# Recognition of an AlpA family phage regulatory protein by a nanobody

The target is an AlpA family phage regulatory protein from Gammaproteobacteria.

Target sequence: MMRAESENNLLEAIFNEMQEIKRAFHADEDRLLKTSEVAKMTGITRASIIKMVEDGSFPEPDWVSESGYKRWWKSTIYTFFNKKQALAS

Starting nanobody, numbered sequentially along the chain: QVQLVESGGGLVQAGGSLRLSCAASESISSFRLMGWFRQAPGPEREFVATISMRSGNIYYRNSVKGRFTISRDNAKNTVYLQMNNMKPEDTAVYYCAAAYLGAFRLESEYDYWGQGTQVTVSS

Structure prediction before any mutation:
Amino acid sequence: MMRAESENNLLEAIFNEMQEIKRAFHADEDRLLKTSEVAKMTGITRASIIKMVEDGSFPEPDWVSESGYKRWWKSTIYTFFNKKQALAS
Amino acid sequence: QVQLVESGGGLVQAGGSLRLSCAASESISSFRLMGWFRQAPGPEREFVATISMRSGNIYYRNSVKGRFTISRDNAKNTVYLQMNNMKPEDTAVYYCAAAYLGAFRLESEYDYWGQGTQVTVSS
């Protein structure tokens, strides 16, 4: 009983802390992702990601090389999908 | 609190021109996108034009390409929409909007909105 209540309080504290400092947590683990990595992370095909960027339904890459390689910060992708979830709720 | 203030709306004859301005209360370079939507009576707001502040990319709704030009003046924290060869179907309330993400067509992705300025094109 006491241990279960203690564990619940700890989990609530961790959850609340994570909700309040998401940006700092993402900055600590953030990195640039290629189109293929974004596809794996999101379950959207590479072809669909490219089309959606062009038609404005997916975020522009955070960086594009002179040869056309595209990169997104992981936090950009996370924020985009979290924002869509928050609006749907 | 970010504030966006539109100006330059009004009445114009078909074929005429108007220039809209949107002044932001903070540096426009802090946004990823800044641009314009419009709402005619009945239909939902529709995308018109936007600038990606970081990439410099400019996006237009197909029906306004070649007639409308979006531009910016970072020193004045202002984005402009020059509307030429206007048509009655351009009649709408025009809203300035700004976003932190680069999904330019999605109304829901824009974080700040102006109050709107009426544009009326008479035949």

Every structure and effect described here comes from a computed prediction of the interface, not from measurement.

## Step 1: S55->H/Y59->H/F104->S/S108->Q

All told, this variant is predicted to bind far more weakly than the starting design, which remains the parent. In the parent, binder S55 and Y59 hydrogen-bond to target E60, binder F104 lies against target E54, D55 and G56, and binder S108 is peripheral. The variant cannot be placed reliably. Losing two hydroxyl donors and the ring at 104 is a plausible cause, but the mutations cannot be separated.

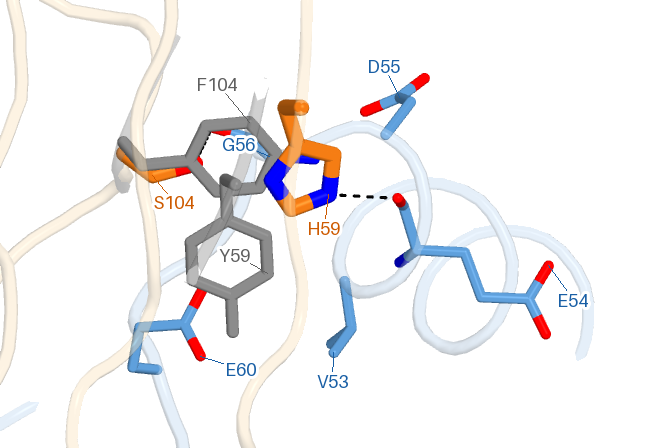
Binder F104->S and Y59->H, with old side chains gray and new ones orange, beside target V53 to G56 and E60 in blue. Only one of the repeated predictions is pictured each time, with dashes for its possible hydrogen bonds; a bond that most other predictions lack is treated as absent in the text.

## Step 2: S52->N/L101->M

Carrying S52->N/L101->M, the binder forms a weaker predicted interaction than the parent, which is kept. Binder N52 still hydrogen-bonds to target E60, but binder S55 and G102 no longer do, and binder F104 loses target E54. Binder M101 retains target T79 and gains a backbone hydrogen bond to K83, while giving up F80. Even conservative replacements can apparently unsettle neighbouring contacts.

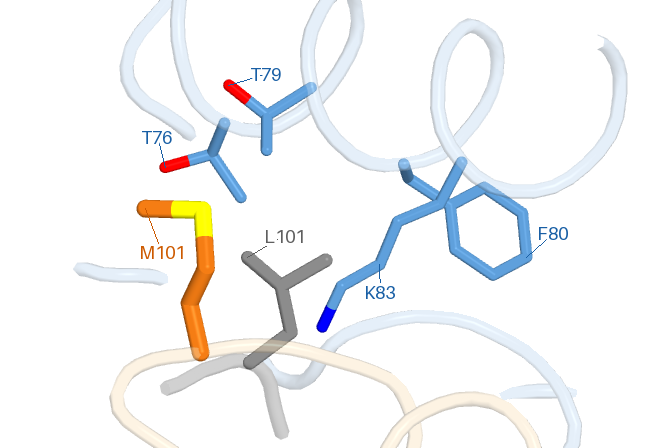
Binder L101->M with target T76, T79, F80 and K83.

## Step 3: M53->I/S55->N/A103->V/F104->Y

In the prediction, this combination appears to boost binding, and it becomes the parent. Binder A103 reaches only target F58, whereas V103 also meets S57, P59 and F80. Binder Y104 adds a hydrogen bond to the target E54 backbone. Binder N55 preserves the bond to target E60, binder Y59 stops packing there, and binder I53 has no lasting contact. Fuller nonpolar packing at 103 may explain the gain, though no mutation is isolated.

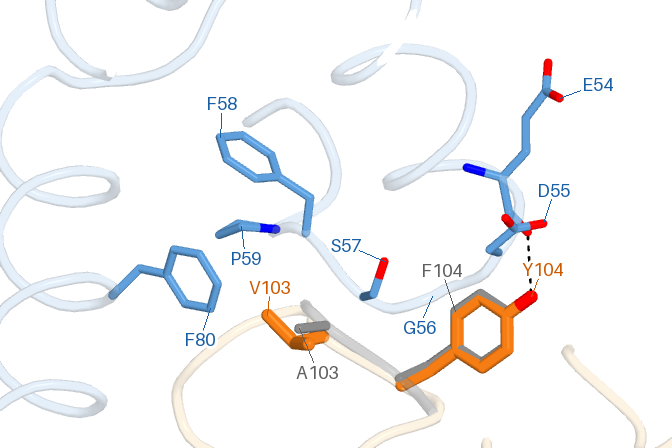
Binder F104->Y and A103->V with target E54 to P59 and F80.

## Step 4: N57->L/L106->G/E109->M/Y110->T

Modelling places this variant far below the parent, and it is dropped. In the parent, binder L106 rests on target S57 and binder E109 on target F80, while binder N57 and Y110 only graze the surface. No dependable complex emerges to explain the loss. Glycine at 106 could both remove packing and loosen CDR3, the main binding loop.

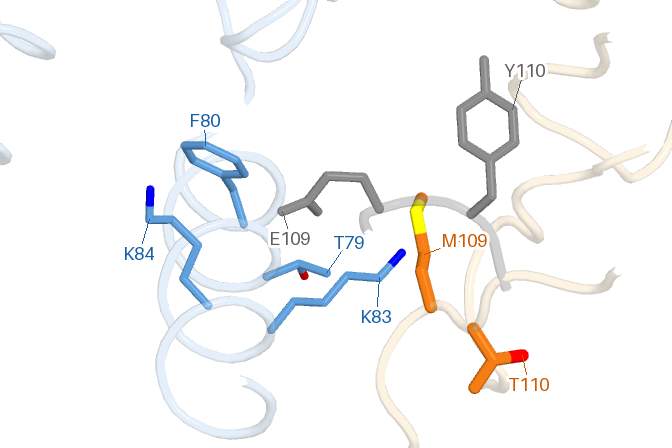
Binder E109->M and Y110->T with target T79, F80, K83 and K84.

## Step 5: S52->G/D111->Y

Variant S52->G/D111->Y behaves in the model as a severely compromised binder, so the parent stands. The mutations remove the hydroxyl that binder S52 offers target E60 and the charge that pairs binder D111 with target K83. Either loss could matter, and the variant's placement is too uncertain to tell.

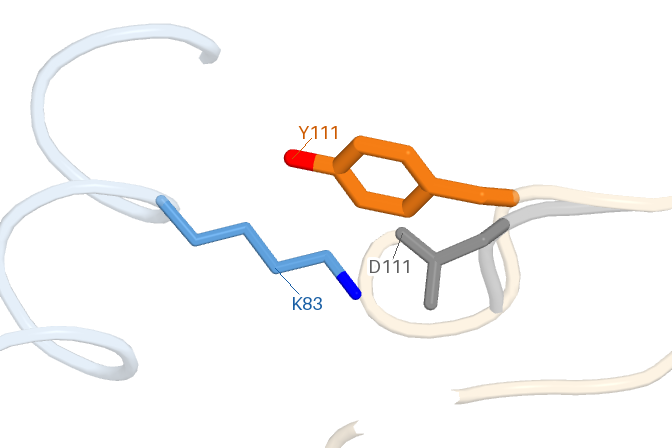
Binder D111->Y with target K83.

## Step 6: V103->S/Y104->F

The V103->S/Y104->F variant is expected to bind far more weakly and is discarded. Its binding geometry is unresolved. Phenylalanine at binder 104 cannot make tyrosine's hydrogen bond to target E54, but it already serves in the starting design. Suspicion therefore leans toward binder S103, which would bring a polar hydroxyl to target F58, P59 and F80.

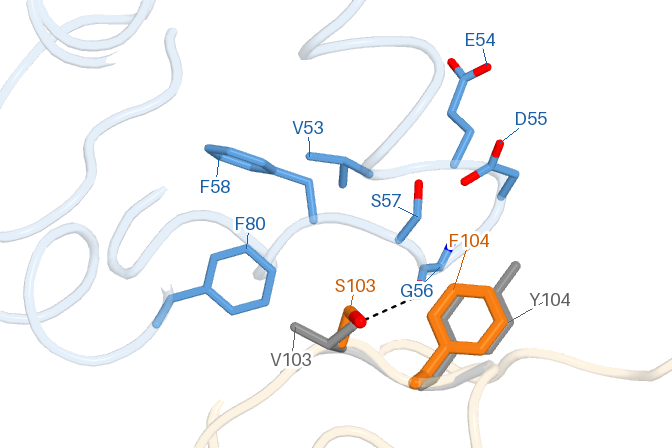
Binder V103->S and Y104->F with target V53 to F58 and F80.

## Step 7: R54->N/Y59->R/V103->L/Y110->Q

With these mutations, the computed interaction is far weaker than that of the parent, which stays. Binder R54 and Y110 have little contact to lose. Binder Y59, however, hydrogen-bonds to target E60, and leucine may be too long for the space binder V103 occupies. Without a trustworthy structure, both explanations remain inferences.

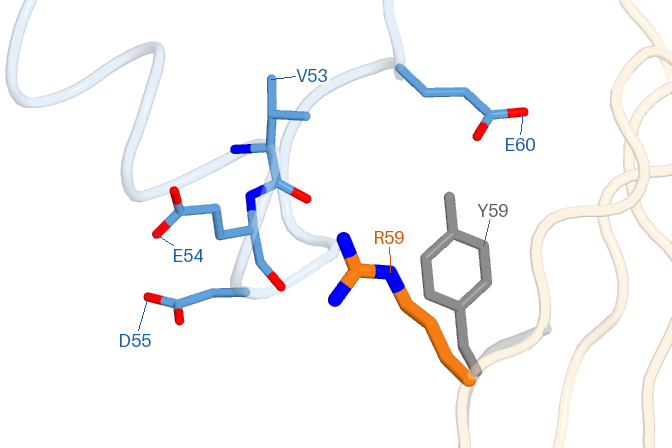
Binder Y59->R with target V53, E54, D55 and E60.

## Step 8: R105->D/S108->N

By prediction, R105->D/S108->N appears to compromise binding severely and is not adopted. Binder R105 hydrogen-bonds to the backbone of target D55 and G56, whereas binder S108 merely brushes target K83 and L87. The variant finds no settled position. Aspartate is shorter than arginine and would bring negative charge near target E54 and D55, so repulsion is plausible.

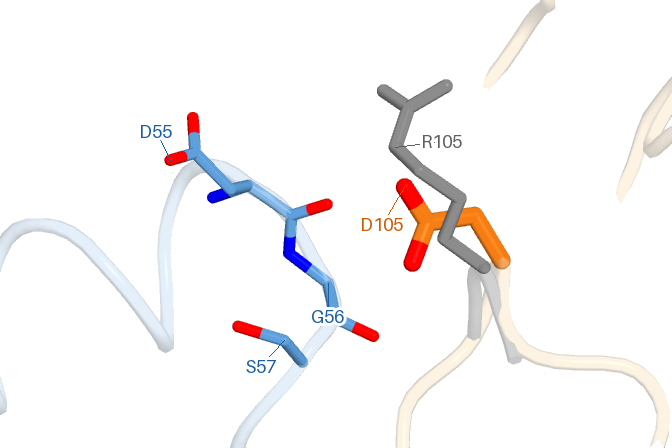
Binder R105->D with target D55, G56 and S57.

## Step 9: R32->T/G102->T

The calculation puts R32->T/G102->T far below the parent, which is retained. Binder R32 forms salt bridges with target E60 and D62 and a hydrogen bond to the P61 backbone. Binder G102 pairs backbone to backbone with target E60. Threonine lacks arginine's reach and charge and may crowd the close approach that glycine permits, although no reliable complex confirms this.

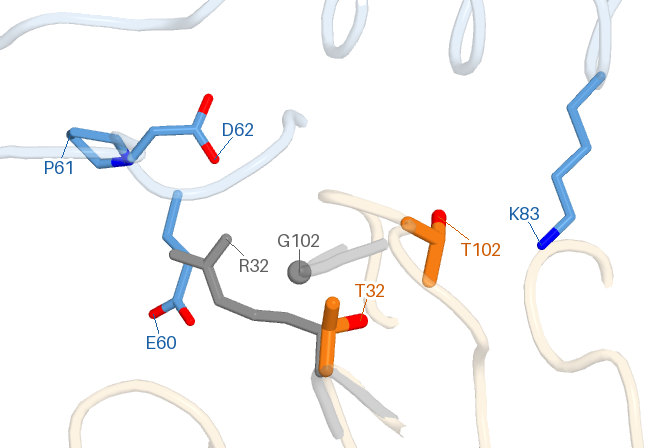
Binder R32->T and G102->T with target E60, P61, D62 and K83.

## Step 10: R32->L/L101->F

Variant R32->L/L101->F is modelled as a much poorer binder and is set aside. Binder L32 touches target E60 and D62 but cannot form salt bridges, and binder F101 trades target F80 for T76. Binder L33, S52 and R54 gain contacts around the acidic pair, yet binder Y104 and R105 lose their backbone bonds to target G56, and binder L106 leaves target S57. The new contacts seem a poor exchange for paired charges and backbone hydrogen bonds.

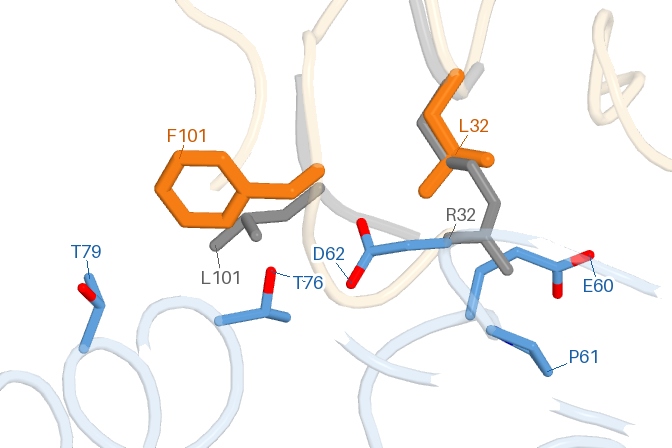
Binder R32->L and L101->F with target E60 to D62, T76 and T79.

## Step 11: V103->S/R105->S

Overall, the V103->S/R105->S variant is predicted to bind far more weakly, leaving the parent in place. Small polar side chains replace both the valine that meets target F58, P59 and F80 and the arginine that reaches the target D55 backbone. No convincing arrangement results, perhaps because two nearby CDR3 anchors weaken together.

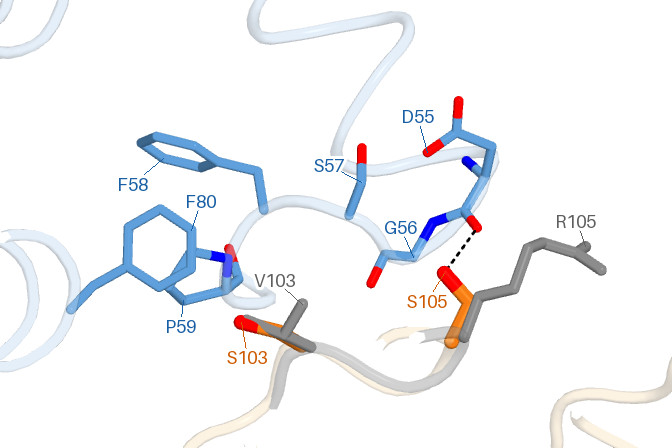
Binder V103->S and R105->S with target D55 to P59 and F80.

## Step 12: G102->H/Y110->R

Carrying G102->H/Y110->R, the binder has a far weaker modelled interaction, and the parent is unchanged. Binder Y110 only skims target K83, though arginine there would bring like charges together. At binder 102, histidine adds bulk where the backbone bonds to target E60. The variant's contacts are uncertain, but the outcome, like that of step 9, fits a need for glycine.

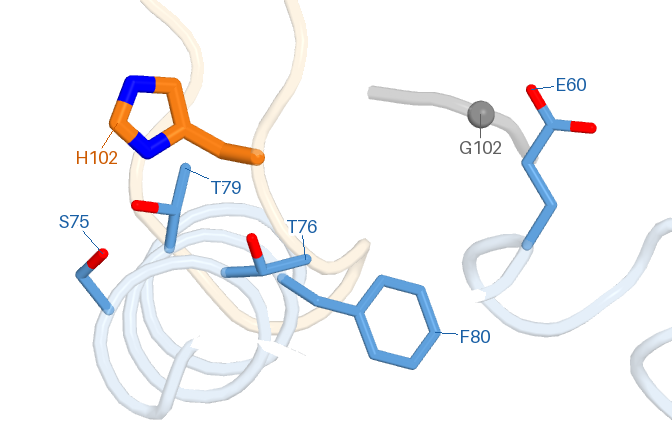
Binder G102->H with target E60, S75, T76, T79 and F80.

## Step 13: E109->M/D111->W

According to the model, E109->M/D111->W appears to strengthen binding, making this the new parent. Binder M109 extends its packing from target F80 to K83 and K84. Binder W111 gives up the salt bridge to target K83 and lies against T79 and K83 instead. Lysine's long hydrocarbon stem offers nonpolar surface, which may explain why this helix accepts hydrophobic partners. E109->M also occurs in step 4, so that loss probably involves its companions.

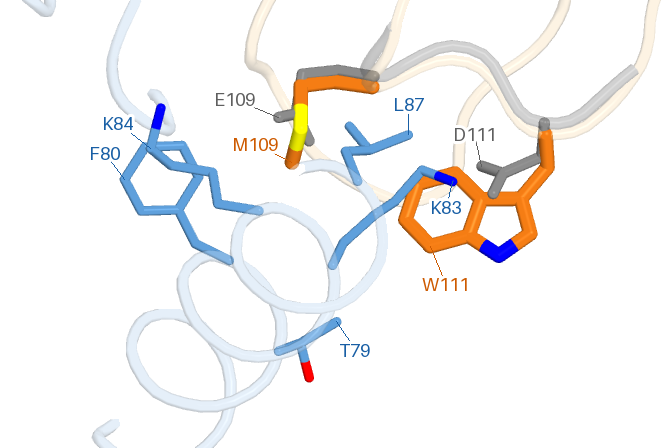
Binder E109->M and D111->W with target T79, F80, K83, K84 and L87.

## Step 14: V103->S/W111->N

Prediction places V103->S/W111->N below the parent, and neither mutation is kept. Binder S103 holds target F58 and P59 but loses S57 and F80, while binder N111 scarcely reaches target K83. Binder L106 picks up target F80, apparently without making up for the packing lost at the mutated positions.

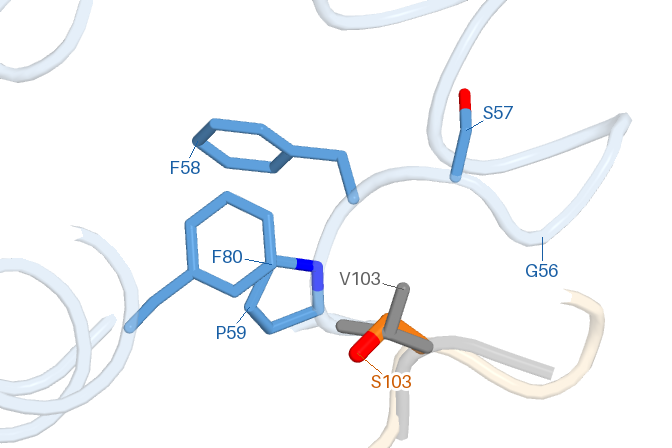
Binder V103->S with target G56 to P59 and F80.

## Step 15: R54->G/V103->I

Variant R54->G/V103->I behaves as a greatly weakened binder in the calculation, so the parent continues. Binder R54 has no persistent target contact, and isoleucine exceeds valine by only one methylene. The space beside target F58, P59 and F80 may be that tight, or glycine may destabilise CDR2. No credible complex is available to decide.

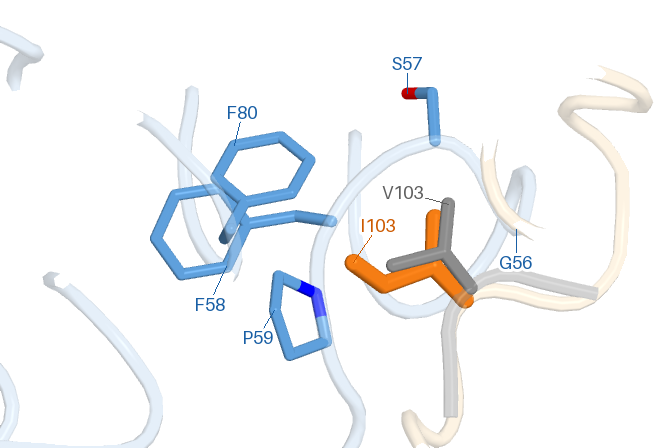
Binder V103->I with target G56 to P59 and F80.

## Step 16: R32->P/N57->Y/Y104->K/M109->I

All told, this variant is expected to bind far more weakly and is not carried forward. It removes binder R32's salt bridge to target D62 and the ring lying over target D55 and G56. It also reshapes binder 109, which faces target F80, and enlarges the marginal binder N57. With the docking uncertain, no single cause can be assigned.

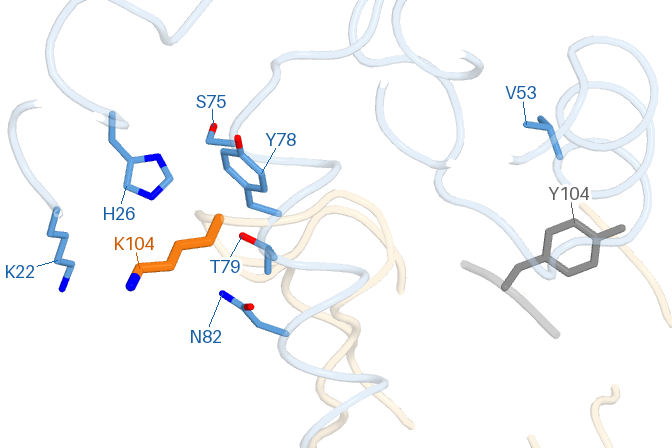
Binder Y104->K with target residues including K22, H26, V53, Y78 and T79.

## Step 17: L101->R/Y104->L/R105->V/L106->I

Bearing these mutations, the binder forms a far weaker predicted interaction than the parent, which is kept. Arginine introduces charge where binder L101 meets target T79 and F80. The other mutations rebuild the binder segment that follows target E54 to S57, and β-branched residues might distort its backbone pairing. The model offers no firm placement to test either idea.

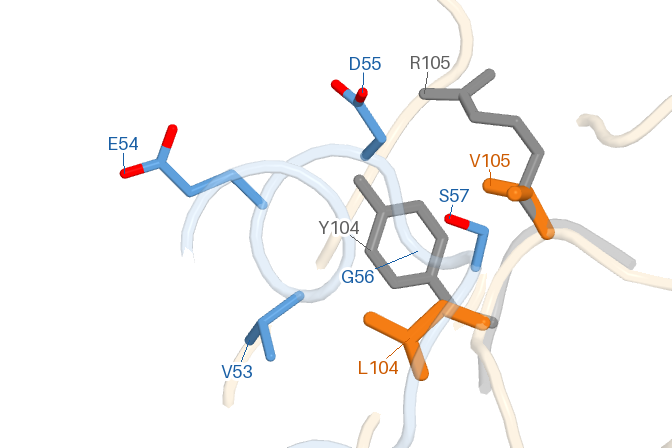
Binder Y104->L and R105->V with target V53 to S57.

## Step 18: Y104->F/W111->E

As computed, Y104->F/W111->E appears to boost binding, and the variant becomes the parent. Binder E111 exchanges tryptophan's packing for a salt bridge with target K83. Binder F104 loses the hydrogen bond to target E54 but covers E54, D55 and G56 and keeps its backbone bond to G56. The tyrosine hydroxyl thus seems dispensable. The restored charge pair may supply the gain, though it is not tested alone.

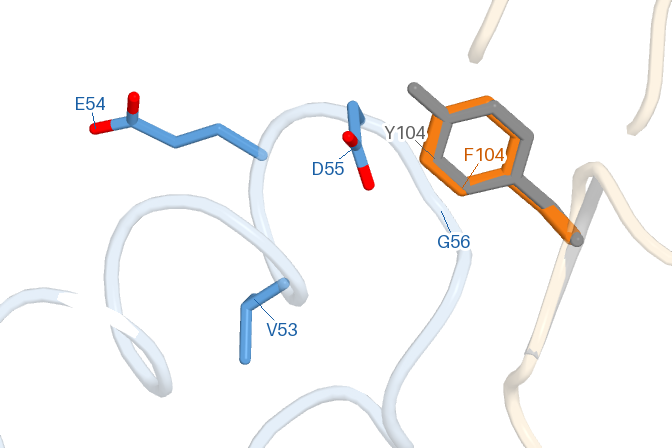
Binder Y104->F with target V53 to G56.

## Step 19: N57->M/S108->T

Modelling ranks N57->M/S108->T below the parent, which stands. Binder T108 gains packing against target L87, but binder M57 makes no stable contact, and nearby binder N55 loses its hydrogen bond to target E60. Although binder N57 hardly meets the target, it may help position its neighbour.

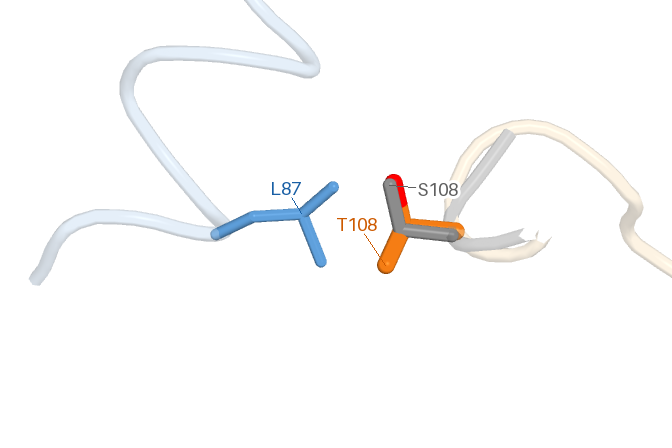
Binder S108->T with target L87.

## The resulting design

The best design is the parent from step 18, predicted to bind far better than the start and with a confidently modelled interface. Its net mutations are M53->I/S55->N/A103->V/E109->M/D111->E, position 104 having returned to phenylalanine.

Final sequence: QVQLVESGGGLVQAGGSLRLSCAASESISSFRLMGWFRQAPGPEREFVATISIRNGNIYYRNSVKGRFTISRDNAKNTVYLQMNNMKPEDTAVYYCAAAYLGVFRLESMYEYWGQGTQVTVSS

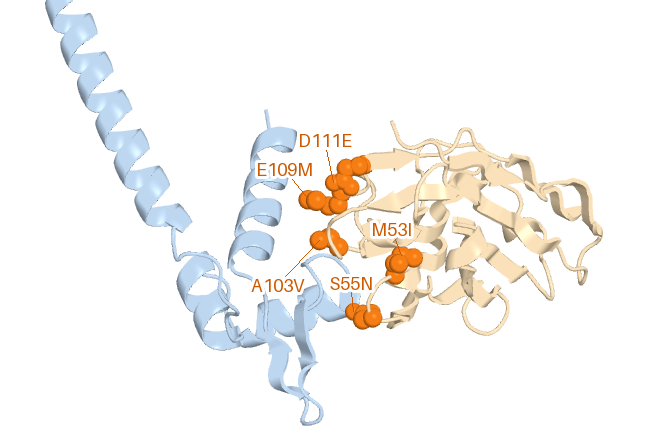
The whole final complex, with the target pale blue, the binder pale orange and side chains that differ from the start as orange spheres.

## What this target wants from a binder

Because every step combines mutations, preferences at single positions are inferred. Around target E60 and D62, the predictions favor a positive charge supported by hydrogen-bond donors. Binder R32 bridges both acids, while binder S52, N55 and Y59 converge on target E60.

Along target E54 to E60, they favor a closely fitted CDR3. This means glycine at binder 102 for backbone pairing, valine at 103 against target F58, P59 and F80, an aromatic ring at binder 104, arginine at 105 and leucine at 106. Backbone hydrogen bonds from binder 104 and 105 to target G56 appear to hold this segment in register.

On the target helix bearing T79, F80, K83 and K84, they favor leucine at binder 101 and methionine at 109 for packing. Binder 111 accepts tryptophan, but the best design pairs a glutamate there with target K83.

The predictions disfavor variants that replace binder R32, G102 or R105, put serine or anything larger than valine at 103, or remove the ring at 104. They also caution against gaining peripheral packing at the expense of hydrogen bonds to target E60 or G56.